Student: A tryptophan on a strand, beside a helix, marks this site on bacterial muconolactone delta-isomerase.

The target sequence is: MNLLSLSALVLGVGMHAQAQGAAMPAPPPVPVTDVMVLLTRKPSVSVSDLMKVLPEEARETMLLYLDGKIDQWYSRADGKGVVFFLRCNTVEEAKAIMGSLPLDKAGMVDLEFIPVGPLSPMRLLMKPQTGETGTK

The starting minibinder, 69 residues long, is: SDEDTFWGLFLKLAKFFKEVLPKLQNEEDVKAMAQQIKDIFTEYGYADVAEDVGKDLEKLLKKYLKRMQ

This is the structural model for those sequences.
């Protein structure tokens, strides 16, 4: 048992809507409404070099905010960078957004992407339309 | 801090855009907001960058103001 067994496990976890037996279904997938981005300054980059990019970074970040692509910004408590919550639906979109920014273009930062959405219990409070609207 | 005042400055700018920008109503606000950004850069010891960023921000805020009308 190898890659096929791993695939069955992943599918079983992610396919609650397809569980038609008595088995406990896996939780429904979280709809992605934001991508959390952990931005870390590379240790080899000096503050002087960062400041040369800052005016353009500020401008382009402002454009993203004005376009509704940034929901929230946070300072990292460890002092190594910032956290963004980008309003997009895929990591691919988030990578494209961050790749438009001067710090990323200049190779000055490391980025980690975590897609997120509403908590599963909160979605249960919303109107359930399972099986009729989204399935054909 | 790792003496990386850049991240502190970056966050303060990000908070400024999130908290102050929604209050933009007119061209006097554009000038005041641009001045606030220049003051932030000066506070962090980057006065030589402040003028360029302030000028660029005025242009962006004027465009934003027109979209809000």
């Amino acid at each position: 048992m190898n890659l096929l067994s791993l695939s069955a496990l992943v599918l079983g976890v992610g396919m609650h809507a397809q569980a038609q037996g008595a088995a406990m279904p896996a939780p429904p997938p979280v709809p992605v409404t934001d991508v959390m981005v952990l931005l870390t300054r590379k240790p080899s980059v000096s503050v002087s070099d960062l400041m040369k990019v800052l005016p353009e970074e500020a401008r382009e970040t402002m454009l993203l905010y004005l376009d509704g692509k940034i929901d929230q910004w946070y300072s990292r408590a460890d002092g190594k960078g910032v956290v963004f919550f980008l309003r997009c639906n895929t990591v691919e979109e988030a990578k494209a957004i961050m790749g438009s920014l001067p710090l990323d273009k200049a190779g000055m930062v490391d980025l980690e992407f975590i897609p997120v959405g509403p908590l599963s219990p909160m979605r249960l409070l919303m109107k359930p339309q399972t099986g009729e609207t989204g399935t054909k | 801090s790792d003496e990386d005042t850049f991240w502190g400055l970056f966050l303060k700018l990000a908070k400024f855009f999130k908290e102050v920008l929604p209050k933009l109503q007119n061209e006097e606000d554009v000038k005041a907001m641009a001045q606030q950004i220049k003051d932030i850069f000066t506070e962090y010891g980057y006065a030589d960058v402040a003028e360029d960023v302030g000028k660029d921000l005025e242009k962006l805020l004027k465009k934003y103001l027109k979209r809000m009308q």

How should I read the trials?

Tutor: Structures and binding effects alike are computed from modelled interfaces, not measured. Every edit changes the binder and is compared with the running best. Initially that is the starting design, which has no reliable pose.

Student: True or false: F17→D + K18→H changes binding very little.

Tutor: False; predicted binding deteriorates. Helix 1 trades an aromatic ring for an acid and a lysine for histidine, but neither version docks reliably, so contacts cannot explain it.

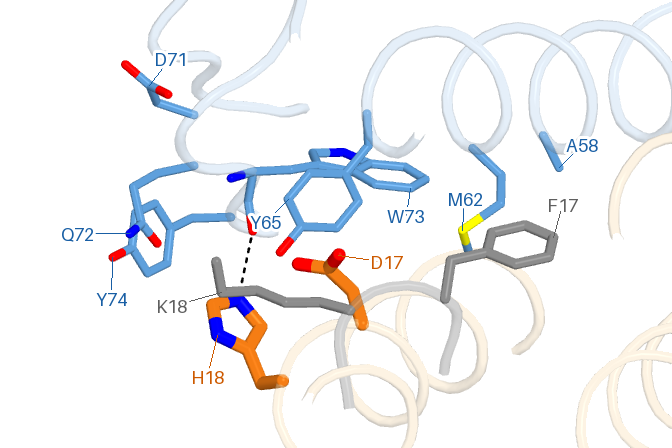
F17→D + K18→H near target M62, Y65 and W73, with old side chains gray, new ones orange and target residues blue. The close-ups each come from a single predicted structure, whose polar contacts are dashed; the discussion ignores those that don't recur across predictions.

Student: Does W7→F + A14→S reduce affinity?

Tutor: No, predicted affinity seems steady. Helix 1 gets a smaller aromatic and a hydroxyl, but the pose remains uncertain. The start stays the running best.

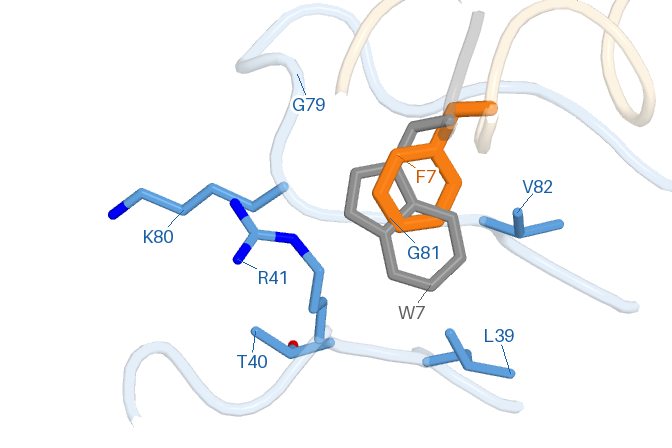
W7→F near target L39, G79 and V82.

Student: Could F10→N + F41→Y give a tighter hold?

Tutor: No, a looser one is predicted. Helix 1 loses a ring and helix 2 gains a hydroxyl, with no trustworthy pose to show which matters.

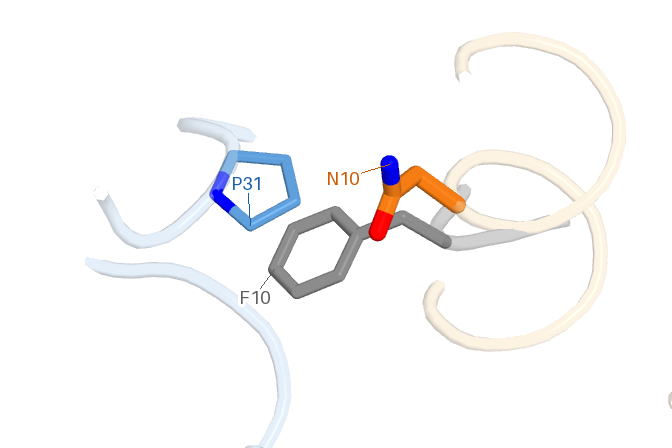
F10→N near target P31, with the old binder laid onto the new pose.

Student: Does D2→V + F6→P make this a weaker binder?

Tutor: No, a far stronger one in the prediction. A definite pose appears, with binder V2 against target A77, and binder P6 against target L50, M51 and L54. Proline may suit the beginning of helix 1, though either edit could be responsible. Both carry forward.

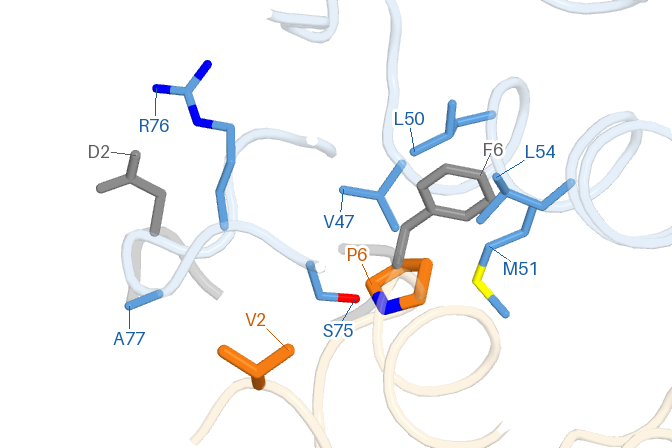
D2→V + F6→P near target L50, M51, L54 and A77.

Student: True or false: F17→W + V53→E makes little difference.

Tutor: False; modelled binding worsens and the pose becomes uncertain. Binder F17 lay against target M62, Y65, L66 and W73, and binder V53 against target R59 and M62. Extra bulk or charge may disrupt that packing.

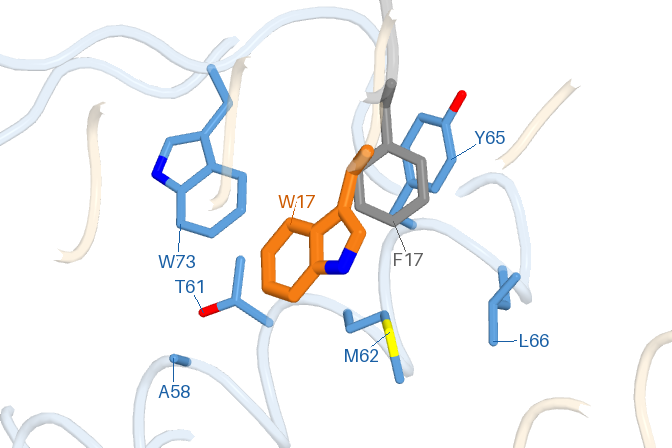
F17→W near target M62, Y65, L66 and W73.

Student: Does V2→K + L13→K lower affinity?

Tutor: Yes, predicted affinity falls sharply, leaving no dependable pose. The old side chains touched target A77 and W73, respectively, nonpolar partners that probably suit charged lysines poorly.

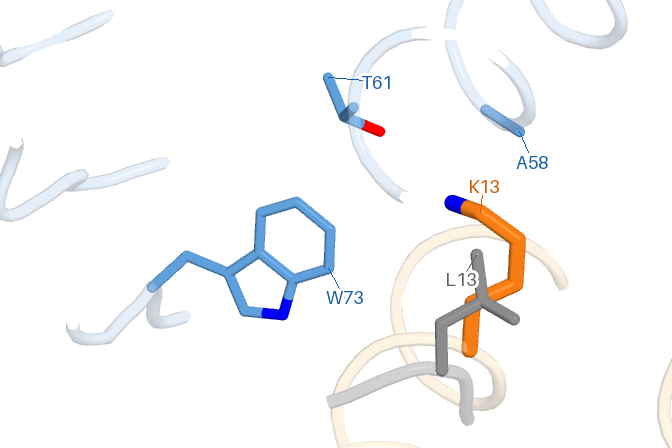
L13→K near target A58, T61 and W73.

Student: Could L11→Y + F41→Y tighten the hold?

Tutor: Yes, a much tighter hold is predicted. Binder F41 rested on target P55 and A58; the tyrosine meets target P55 and M62 and hydrogen-bonds to the backbone of P55 and R59. Binder Y11 keeps a backbone hydrogen bond to target S75 and adds packing there. Both edits carry forward. Since F41→Y also appeared in an earlier loss, its effect may depend on the accompanying residues.

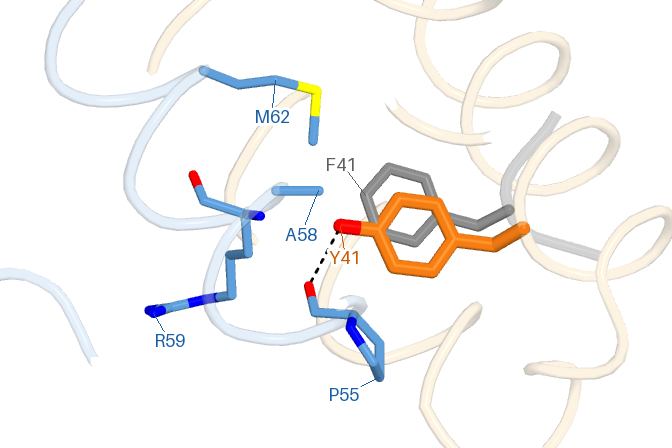
F41→Y near target P55, A58, R59 and M62.

Student: Does Y41→V weaken the binder?

Tutor: Yes, it is predicted to be far weaker. Valine keeps none of tyrosine's packing or hydrogen bonds, presumably because it is too short to reach the target helix. This lone edit isolates the importance of binder Y41.

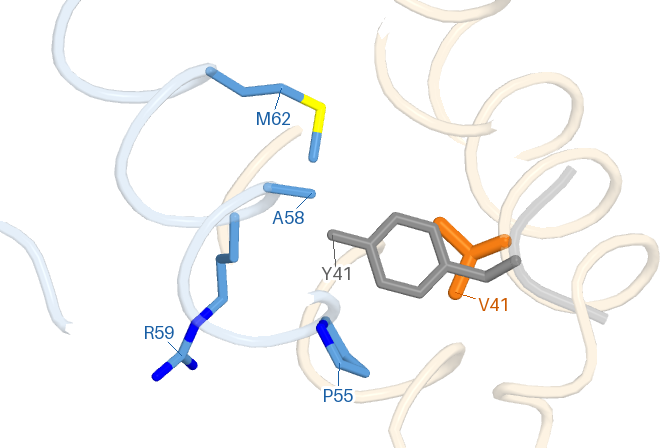
Y41→V near target P55, R59 and M62.

Student: True or false: L60→E changes binding very little.

Tutor: False; computed binding improves, and the edit is kept. Both side chains lie against target L63 from helix 3, while binder L13 loses contact with target W73. The contacts offer no clear reason for the gain.

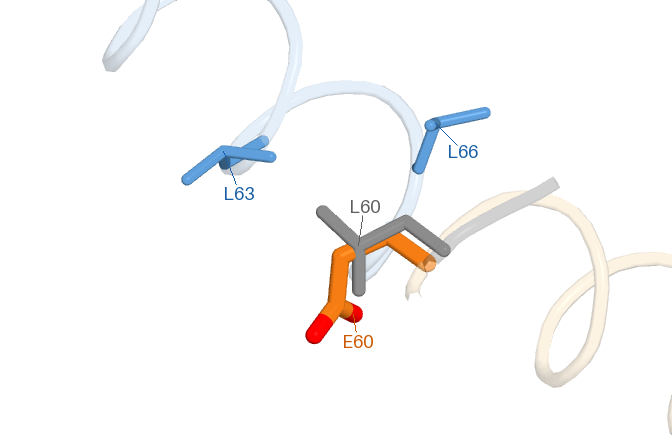
L60→E near target L63 and L66.

Student: Does Y41→W + V53→D reduce affinity?

Tutor: Yes, expected affinity drops greatly. Binder W41 touches target A58, R59 and M62 but lacks tyrosine's hydrogen bonds. Binder D53 gains a salt bridge to target R59 as binder D56 loses its own, and binder Y46 loses its bond to the backbone of target M51. The new contacts apparently cannot repay those losses.

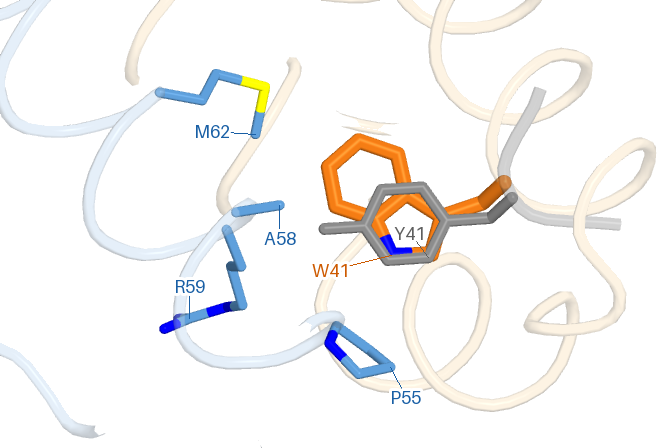
Y41→W near target P55, A58, R59 and M62.

Student: Could L61→V give a firmer grip?

Tutor: No, the modelled grip loosens. Both residues touch target L66 from helix 3, so the contacts explain little. Valine's shorter reach or lower helix propensity may be the cost.

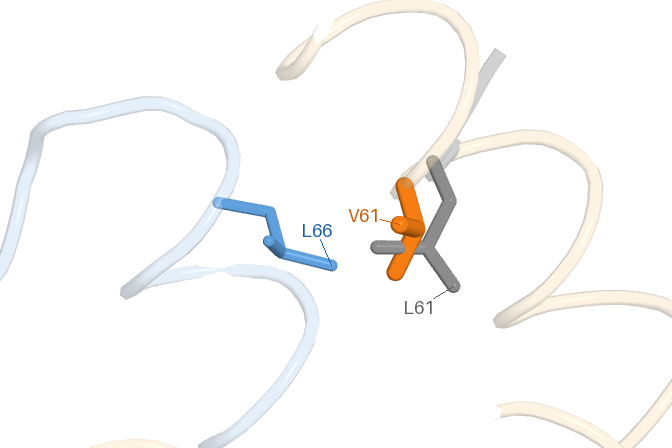
L61→V beside target L66.

Student: Does Y41→M + Y46→M make a weaker binder?

Tutor: Yes, weaker by prediction. Both methionines still touch target P55, but the tyrosines' hydrogen bonds to the target backbone at M51, P55 and R59 disappear. Nonpolar contact alone seems a poor substitute.

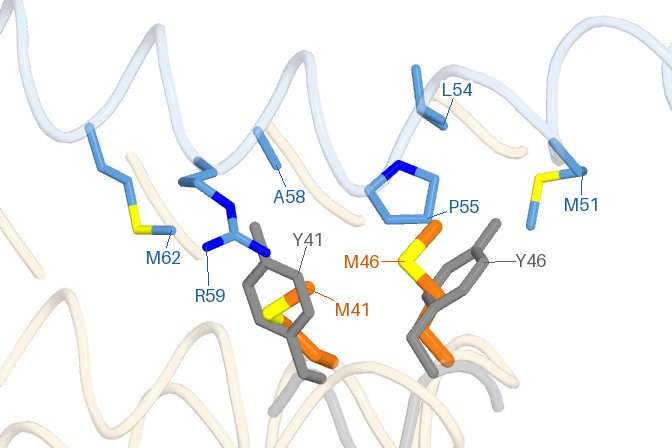
Y41→M + Y46→M near target M51, L54, P55 and R59.

Student: True or false: P6→I + L9→F hardly alters binding.

Tutor: False; predicted binding deteriorates severely. Binder I6 extends from target V47 to L50, M51 and L54, and binder F9 adds target L54 to its A58 contact. Meanwhile binder W7 loses target L50, L54 and L103, suggesting that its larger neighbours crowd it out.

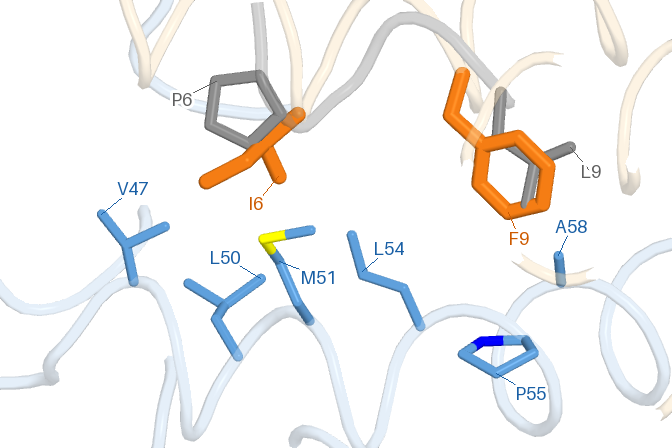
P6→I + L9→F near target V47, L50, L54 and A58.

Student: Does L13→F decrease affinity?

Tutor: Yes, computed affinity decreases steeply. Leucine touched target M62, and phenylalanine adds target A58 and W73. Those extra contacts do not explain a loss, though the rigid ring may fit this space badly.

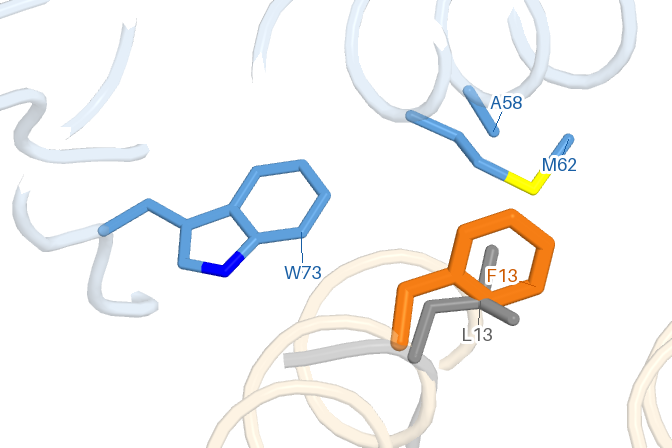
L13→F near target A58, M62 and W73.

Student: Could F16→L + D56→S strengthen the hold?

Tutor: Yes, a tighter hold is expected, and both edits stay. Binder position 16 has no consistent target contact either way, and serine only grazes target R59, giving up a salt bridge. Binder L57 gains target L63, binder P6 shifts from target V47 to M51, and binder Y11 loses its packing on target S75. The benefit may therefore be indirect.

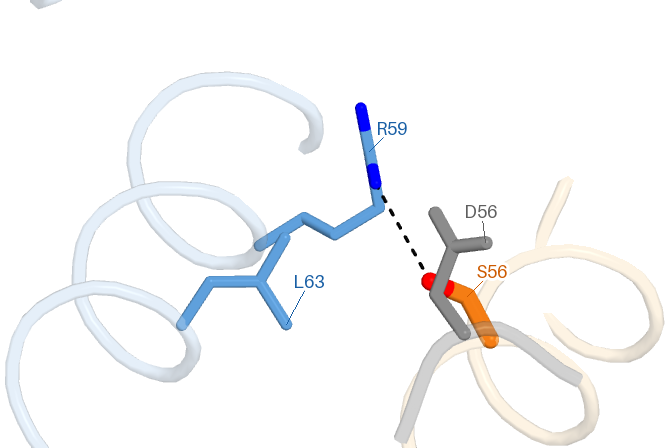
D56→S near target R59 and L63.

Student: Does W7→A + Y41→I weaken binding?

Tutor: Yes, predicted binding is far weaker. Binder W7 nestled among target L39, L50, L54, V82 and L103, with hydrogen bonds to target S75 and G79. Neither replacement keeps a stable contact, so binder Y41's bonds go too, and binder F10 loses its backbone bond to target W73. Two anchors probably fail together.

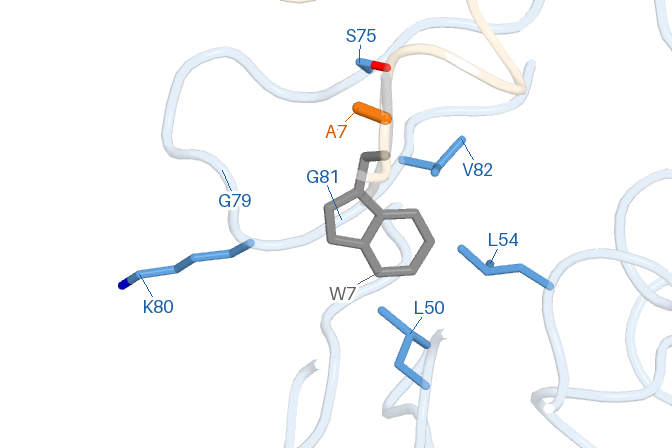
W7→A near target L50, L54, S75, G79 and V82.

Student: True or false: L13→I + I37→Y leaves binding much the same.

Tutor: False; modelled binding deteriorates greatly. Both original residues pressed against target M62, whereas their replacements only brush the target. Binder W7 and F10 also lose backbone hydrogen bonds to target S75 and W73, respectively, so the altered shapes may unseat helix 1.

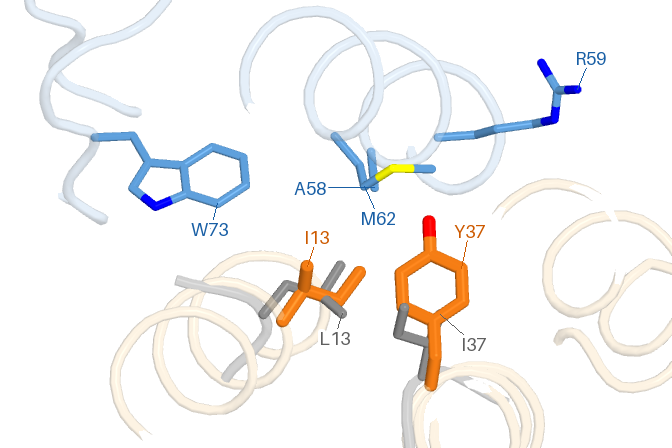
L13→I + I37→Y near target A58, R59, M62 and W73.

Student: Which design is best overall?

Tutor: The one carrying D2→V + F6→P + L11→Y + F16→L + F41→Y + D56→S + L60→E. It has a confidently modelled interface and is predicted to bind far better than the start.

Its sequence is: SVEDTPWGLFYKLAKLFKEVLPKLQNEEDVKAMAQQIKDIYTEYGYADVAEDVGKSLEKELKKYLKRMQ

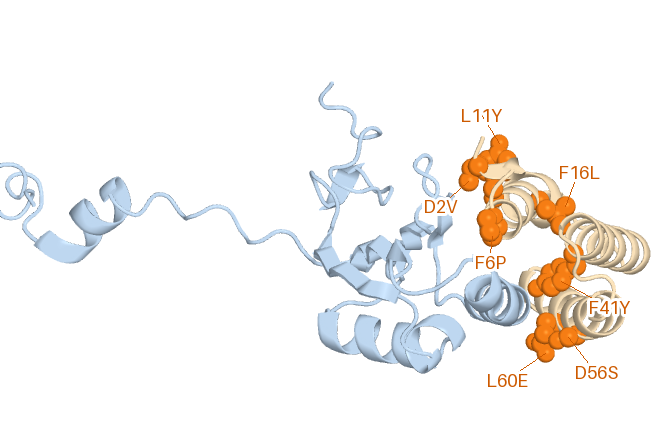
The final complex, with the target pale blue, the binder pale orange and side chains that differ from the start as orange spheres.

Student: What does this target want from a binder?

Tutor: The predictions favor aromatic anchors on helix 1. Binder W7 fills the hydrophobic pocket around target L50, L54 and V82, binder F10 lies between the target helix and W73, and binder F17 covers target M62, Y65 and L66. Their roles rest on contacts and paired edits, so each one's share is uncertain.

They also favor tyrosines at binder positions 41 and 46, which combine packing with hydrogen bonds to the target backbone; the evidence is firmest for Y41. Single edits support leucine at binder positions 13 and 61, facing target M62 and L66, and glutamate at binder position 60.

They disfavor shrinking the anchors to small residues, enlarging binder positions 6 and 9 together, and placing phenylalanine at 13. Charges at binder positions 13 and 53 also fare poorly, though only paired edits test them. On this surface, side chains that fit seem to matter more than extra contacts or a salt bridge to target R59.